# Editing a nanobody against an HTH cro/C1-type protein

The target is an HTH cro/C1-type domain-containing protein from Pseudomonadota.

Target sequence: MAIRIHPSLHVHPGPWLRRQLVEPHGMNIKALAQHFGVSRQALSGLLNGHAKLSADMAIRFEKAFGVQADTLLRMQAAYDIAQARMHEDAIDVKRLVAA

Starting nanobody, numbered sequentially along its chain: QVQLVETGGGLVQAGGSLRLSCAASGNDGGIFNMGWYRQAPGKQRELVAAIIGEDLKVYADSVQGRFTISRDNAKNAVYLQMNSLTPEDTAVYFCNAEVGSSENPYDPKKYWGQGTQVTVSS

Predicted structure:
Amino acid sequence: MAIRIHPSLHVHPGPWLRRQLVEPHGMNIKALAQHFGVSRQALSGLLNGHAKLSADMAIRFEKAFGVQADTLLRMQAAYDIAQARMHEDAIDVKRLVAA
Amino acid sequence: QVQLVETGGGLVQAGGSLRLSCAASGNDGGIFNMGWYRQAPGKQRELVAAIIGEDLKVYADSVQGRFTISRDNAKNAVYLQMNSLTPEDTAVYFCNAEVGSSENPYDPKKYWGQGTQVTVSS
Repeated sequence: MAIRIHPSLHVHPGPWLRRQLVEPHGMNIKALAQHFGVSRQALSGLLNGHAKLSADMAIRFEKAFGVQADTLLRMQAAYDIAQARMHEDAIDVKRLVAA
Repeated sequence: QVQLVETGGGLVQAGGSLRLSCAASGNDGGIFNMGWYRQAPGKQRELVAAIIGEDLKVYADSVQGRFTISRDNAKNAVYLQMNSLTPEDTAVYFCNAEVGSSENPYDPKKYWGQGTQVTVSS
């Protein structure tokens, strides 16, 4: 069976980080936010998919959990492109021609 | 209703290699993430490697360059090639899979295998 990517799940890094790193580690969000030196609301917004993964936050996860920050940012970029393509027809830009 | 079966664990000498396999079976739609975790005695379960969507691969820094995750889409299987093994790699290795859901895109169904023991002797 071919791999299917669910369109609405194009792997937002926040919920992926929650399920794959935070939950298995067992640390609650309040404690993890304190460990990161960020607000609980900022962390919760990311982990629930309501906020984008920033480079600073990606580095925090790299330092804490040992996963590469650049890979996490590529995941965010892939998600952003997938979301934008769902309304691609409304982005009305024509190819530029060489002078 | 996905079932995950791990194979390939065992005893190996330091410097050696093992190849773990995880085959998914069942009829619960498309699997979009698969990965490997490990848990050593007295330690928390940790991510080892994952493959996300088509080809985005994540590795723990402790295994980067030594382990390679790959997937066979025709077989719904994921593999972990483990090279240059050390005693610190000794753990139970678990396969994980996530299946997409249009109703809950941020909370997919998660499935775990039973685990396979990897023991690296010095």

All structures and changes in binding come from computation, not experiment.

## Step 1: Gly100 to Thr and Asp107 to Asn

These CDR3 edits are predicted to be tolerated. The old residues only graze target Leu9 and Arg18, and the new ones make no lasting contact, so little seems at stake. The starting nanobody remains the working design.

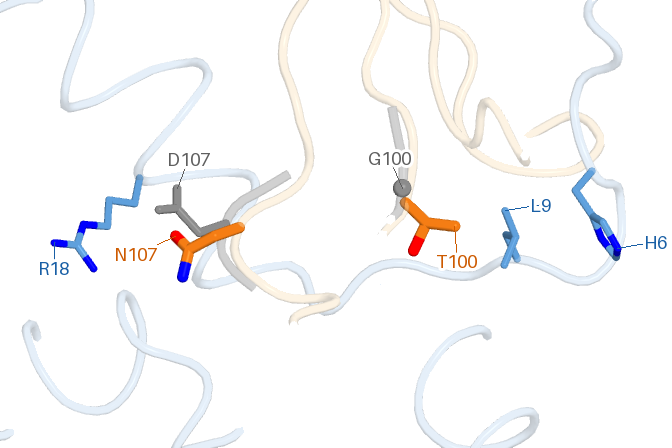
Gly100 to Thr and Asp107 to Asn, with old side chains gray, new ones orange, and target His6, Leu9 and Arg18 blue. These views use one predicted model apiece and draw its polar contacts as dashes; the text goes by what most predictions agree on, which may be fewer bonds.

## Step 2: Asn33 to Tyr and Tyr59 to Ser

The pair is predicted to be damaging. Asn33 in CDR1 lies near target Val11, Trp16 and Arg19, and Tyr59 in CDR2 near target Gly66 to Gln68. The edited binder cannot be placed reliably, leaving the cause open.

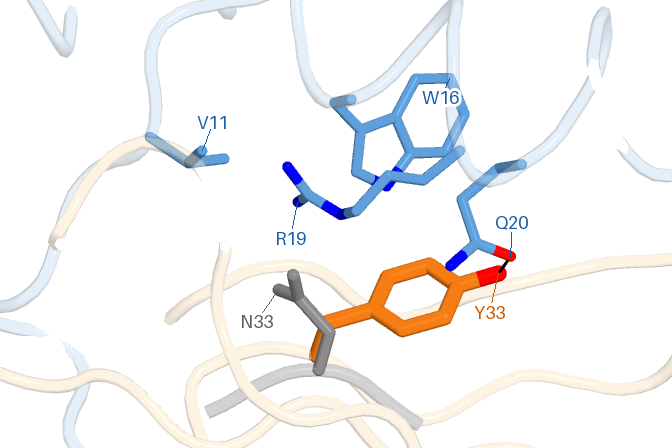
Asn33 to Tyr beside target Val11, Trp16, Arg19 and Gln20.

## Step 3: Asn33 to Tyr and Ile52 to Val

This combination is also predicted to be damaging, with no dependable pose. Valine may shorten the reach of CDR2's Ile52 toward target Val11, Trp16 and Met75, or the bulky Tyr33 may crowd the same patch.

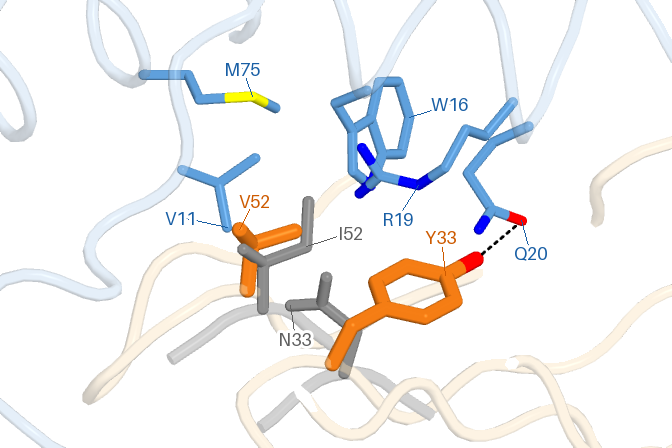
Ile52 to Val and Asn33 to Tyr near target Val11, Trp16 and Met75.

## Step 4: Leu56 to Ile and Gly100 to Phe

Together these edits are predicted to be advantageous, and both enter the working design. Phe100 lays a ring against target Val11 and Arg19, plausibly burying surface that glycine cannot. In CDR2, Ile56 keeps leucine's contact with target Met75 but loses Thr71 and Arg74. The pose also shifts, and neither edit can be credited alone.

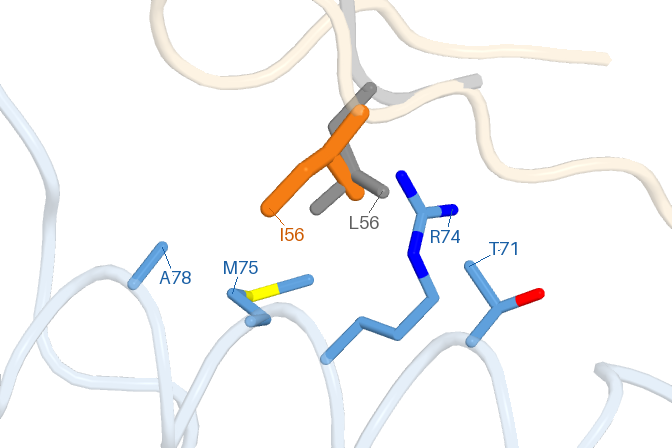
Leu56 to Ile beside target Thr71, Arg74, Met75 and Ala78.

## Step 5: Phe32 to Lys and Asn33 to Tyr

Severe damage is predicted for this CDR1 pair, and no reliable pose emerges. Lysine brings a charge where Phe32 rests against the nonpolar target Ile5, which may compound any crowding by Tyr33.

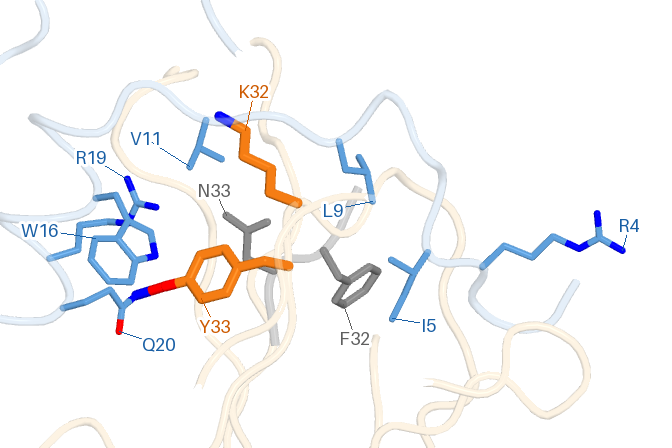
Phe32 to Lys and Asn33 to Tyr near target Ile5, Val11 and Trp16.

## Step 6: Asn33 to Ser and Asp55 to Glu

The predicted effect is damaging. Of asparagine's light contacts, Ser33 keeps only target Trp16, while CDR2 position 55 stays unengaged. The cost may be indirect, since Phe32 and Phe100 both lose their packing.

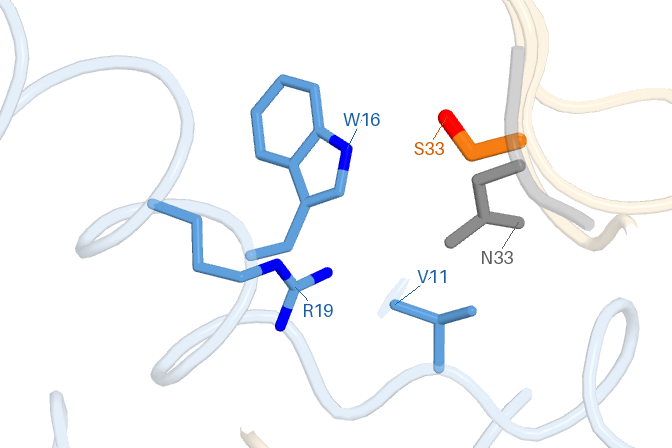
Asn33 to Ser beside target Val11, Trp16 and Arg19.

## Step 7: Gly53 to Asn and Pro108 to Ile

These edits are predicted to be damaging. In CDR2, Asn53 brushes target His10 instead of Pro7 and Leu9. In CDR3, Ile108 meets target Arg19 as proline does. Lost Phe100 packing and a lost bond from Tyr106's backbone to target Arg18 may explain the decline.

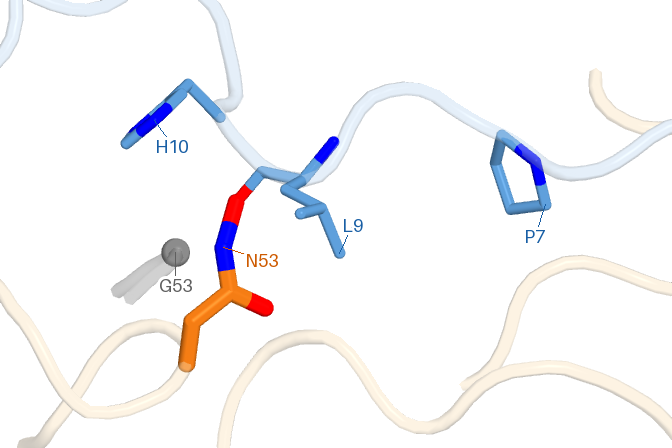
Gly53 to Asn near target Pro7, Leu9 and His10.

## Step 8: Tyr106 to Ser and Lys110 to Gln

This CDR3 pair is predicted to be tolerated, but is not retained. Ser106 keeps target Pro15, loses His12 and Tyr79, and moves its backbone bond from target Arg18 to Arg19. Gln110 loses lysine's hydrogen bond to the target Arg19 backbone. The tyrosine ring appears dispensable.

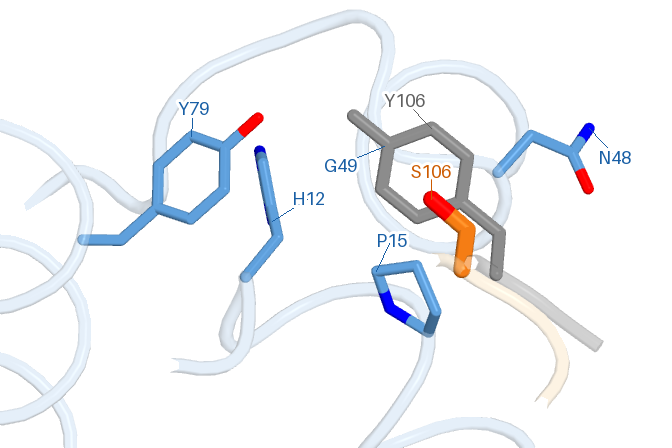
Tyr106 to Ser beside target His12, Pro15 and Tyr79.

## Step 9: Phe32 to Tyr and Ile56 to Gly

The edits are predicted to be strongly damaging, and the pose is uncertain. Glycine removes the side chain covering target Met75, while tyrosine adds a hydroxyl to the ring against target Ile5. Either could disrupt nonpolar packing.

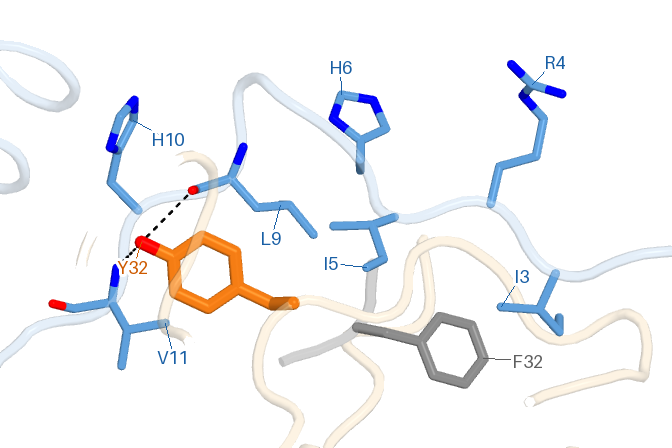
Phe32 to Tyr near target Ile3, Ile5 and Leu9.

## Step 10: Glu98 to Asp and Tyr106 to Lys

Predicted binding is essentially unchanged, so the working design stands. In CDR3, the shorter Asp98 still hydrogen-bonds to target Gln20 but loses the salt bridge to Arg19, and Lys106 disengages. New bonds from Ile31 to target His6 and from Asn33 to target Trp16 may compensate.

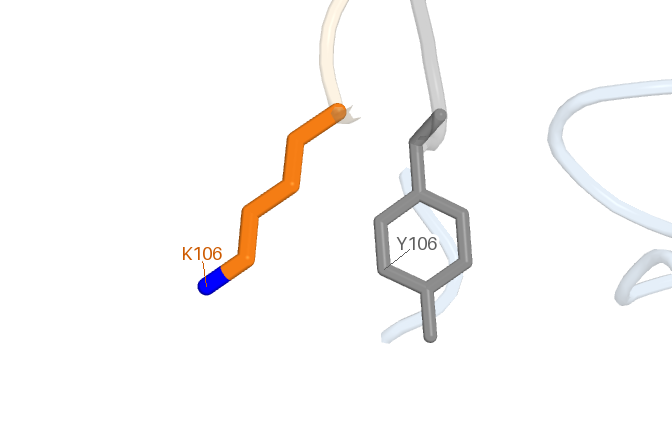
Tyr106 to Lys, with the old binder overlaid on the new pose and no target residue close enough to draw.

## Step 11: Phe32 to Ala and Tyr106 to Lys

This pairing is predicted to be advantageous and is carried forward. Ala32 trades target Ile5 for Ile3 and pairs its backbone with target Arg4. Lys106 gives up tyrosine's contacts and only skims target Arg19. Because Lys106 also appears in the neutral step 10, alanine is the likelier contributor, perhaps by letting the backbones approach, though it is not tested alone.

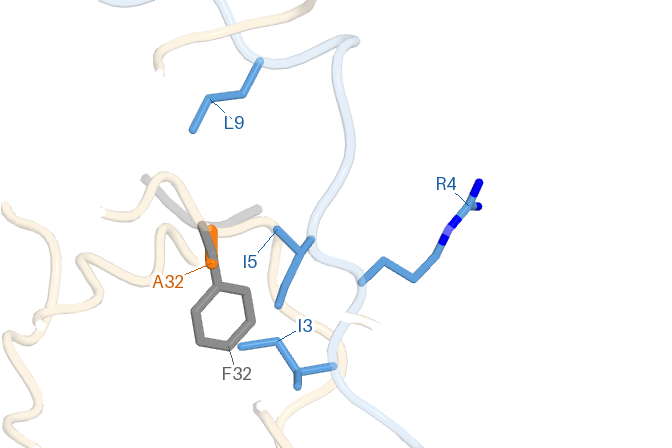
Phe32 to Ala beside target Ile3, Arg4, Ile5 and Leu9.

## Step 12: Asn33 to Ser and Val58 to Leu

The pair is predicted to be tolerated and is not adopted. In CDR2, the longer Leu58 adds target Leu72 to valine's contacts with Trp16, Val67 and Thr71. Ser33 loses the packing that asparagine now has with target Leu9, so the effects may cancel.

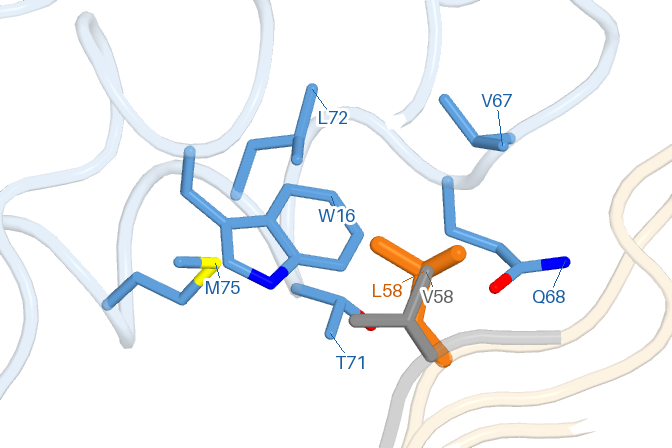
Val58 to Leu among target Trp16, Val67, Thr71 and Leu72.

## Step 13: Ala32 to Thr and Gly53 to Glu

Enlarging these residues is predicted to be damaging. Glu53 reaches target Ile5 and Val11, but the pose shifts, and the backbone bonds from Ala32 to target Arg4 and from Gly53 to target Leu9 disappear. Larger side chains may obstruct that pairing.

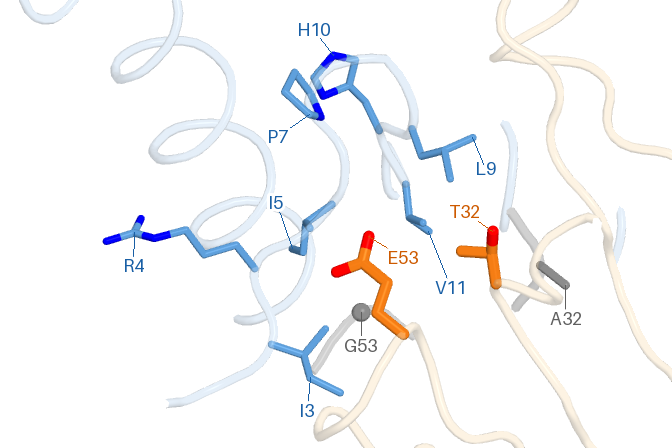
Gly53 to Glu and Ala32 to Thr near target Arg4, Ile5, Leu9 and Val11.

## Step 14: Gly30 to Trp and Glu54 to Ile

These edits are predicted to be neutral and are left aside. In CDR1, Trp30 lies against target Arg4 and His6, where glycine offers little contact, but Ile31 loses target Leu9. In CDR2, Ile54 preserves both packing and a backbone bond with target Pro7, suggesting that the charge is unnecessary.

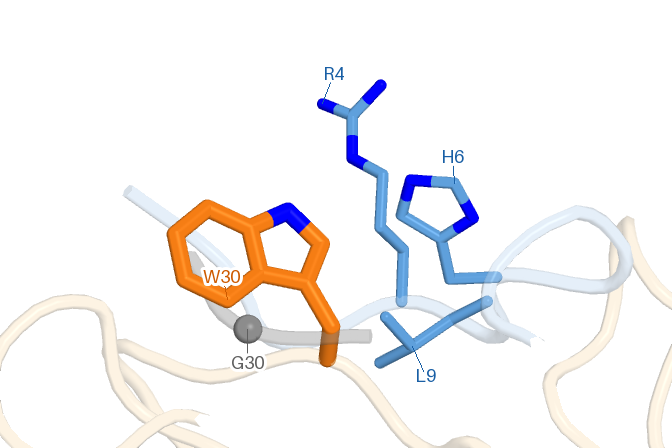
Gly30 to Trp beside target Arg4, His6 and Leu9.

## Step 15: Gly30 to Arg and Val58 to Leu

An advantage is predicted, and both edits join the working design. The long Arg30 side chain rests on target His6 and Leu9, Leu58 again reaches target Leu72, and Gly29 and Ile31 gain backbone bonds to target Arg4. Those bonds also form in step 14, so the added packing may make the difference.

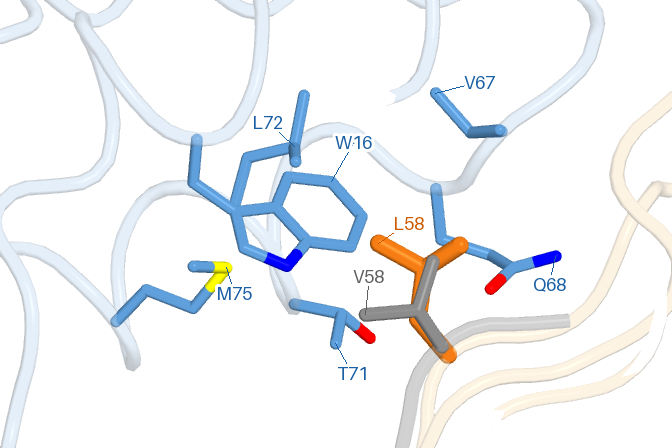
Val58 to Leu with target Trp16, Val67, Thr71 and Leu72.

## Step 16: Gly53 to Asn and Lys57 to Ile

This CDR2 pair is predicted to be severely damaging. Position 57 only grazes target Thr71 with either residue. Asn53 engages target His10 and the Val11 backbone, but the pose shifts, and Gly26 and Asp28 lose backbone bonds to target Ile3 and Met1. A side chain at 53 again seems to cost contacts elsewhere.

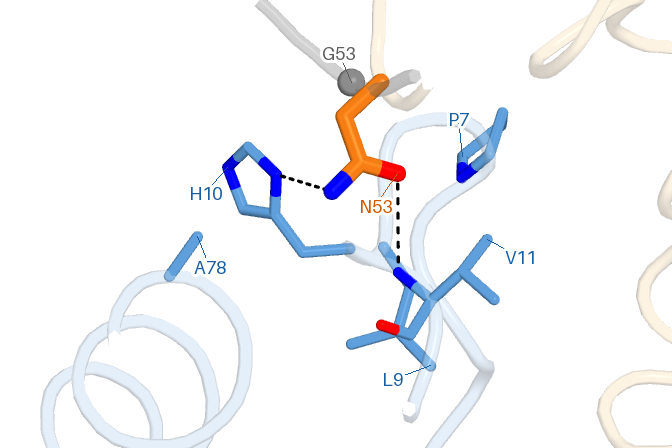
Gly53 to Asn beside target Pro7, Leu9, His10 and Val11.

## Step 17: Tyr59 to Ser and Lys110 to Met

Both edits together are predicted to be tolerated, leaving the working design as it is. Ser59 keeps the backbone bond to target Gln68 and adds a bond through its hydroxyl. Met110 replaces a hydrogen bond to target Arg19 with packing, apparently an even exchange.

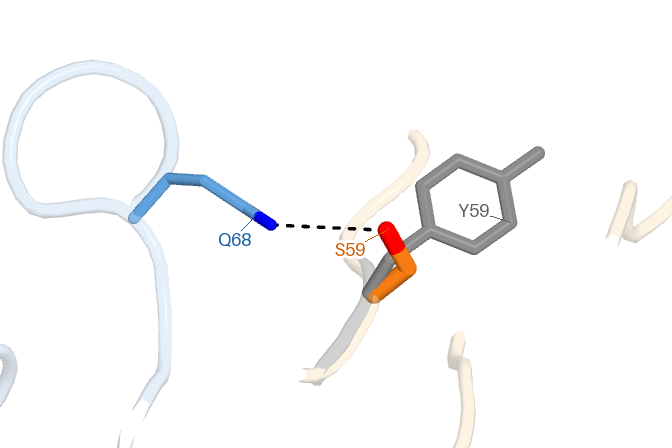
Tyr59 to Ser beside target Gln68.

## Step 18: Asp28 to Val and Asn33 to Ser

These CDR1 edits are predicted to be damaging. Val28 contacts target Ile3 but loses the backbone bond to Met1, while Ser33, like asparagine, touches only lightly. Gly26 and Gly29 lose their backbone bonds too, suggesting a looser hold on the target's N-terminal segment.

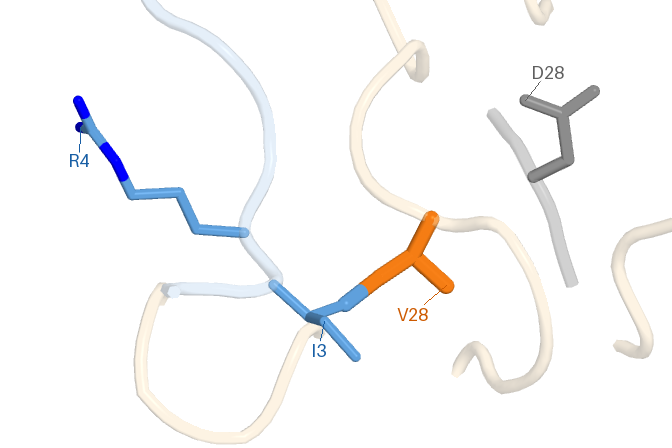
Asp28 to Val near target Ile3 and Arg4, with the old binder overlaid on the new pose.

## The resulting design

The best design comes from step 15 and is predicted to bind far better than the start, with a confidently modelled interface. It carries Gly30 to Arg, Phe32 to Ala, Leu56 to Ile, Val58 to Leu, Gly100 to Phe and Tyr106 to Lys.

Final sequence: QVQLVETGGGLVQAGGSLRLSCAASGNDGRIANMGWYRQAPGKQRELVAAIIGEDIKLYADSVQGRFTISRDNAKNAVYLQMNSLTPEDTAVYFCNAEVFSSENPKDPKKYWGQGTQVTVSS

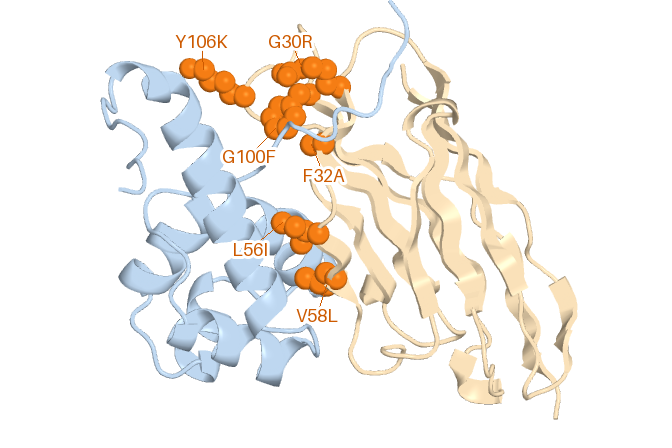
The final complex, with the target pale blue, the binder pale orange and the edited side chains as orange spheres.

## What the target wants from a binder

The predictions favor a CDR1 that pairs its backbone with target Met1 to His6 through binder positions 26, 28, 29 and 31, alongside a long Arg30 and a small Ala32. They also favor nonpolar side chains: Ile52, Ile56 and Leu58 over the patch formed by target Trp16, Val67, Leu72 and Met75, and Phe100 against target Leu9 and Val11. Polar groups on binder Tyr37, Asn96 and Glu98 hold target Gln20, and Glu98 forms a salt bridge with target Arg19. Binder positions 106 and 110 accept varied chemistry.

The predictions disfavor replacing Gly53, placing tyrosine at 33, and loosening the CDR1 backbone pairing. Serine at 33, lysine, tyrosine or threonine at 32, and glycine at 56 are also suspect. Because the edits all come in pairs, these single-position preferences remain inferences.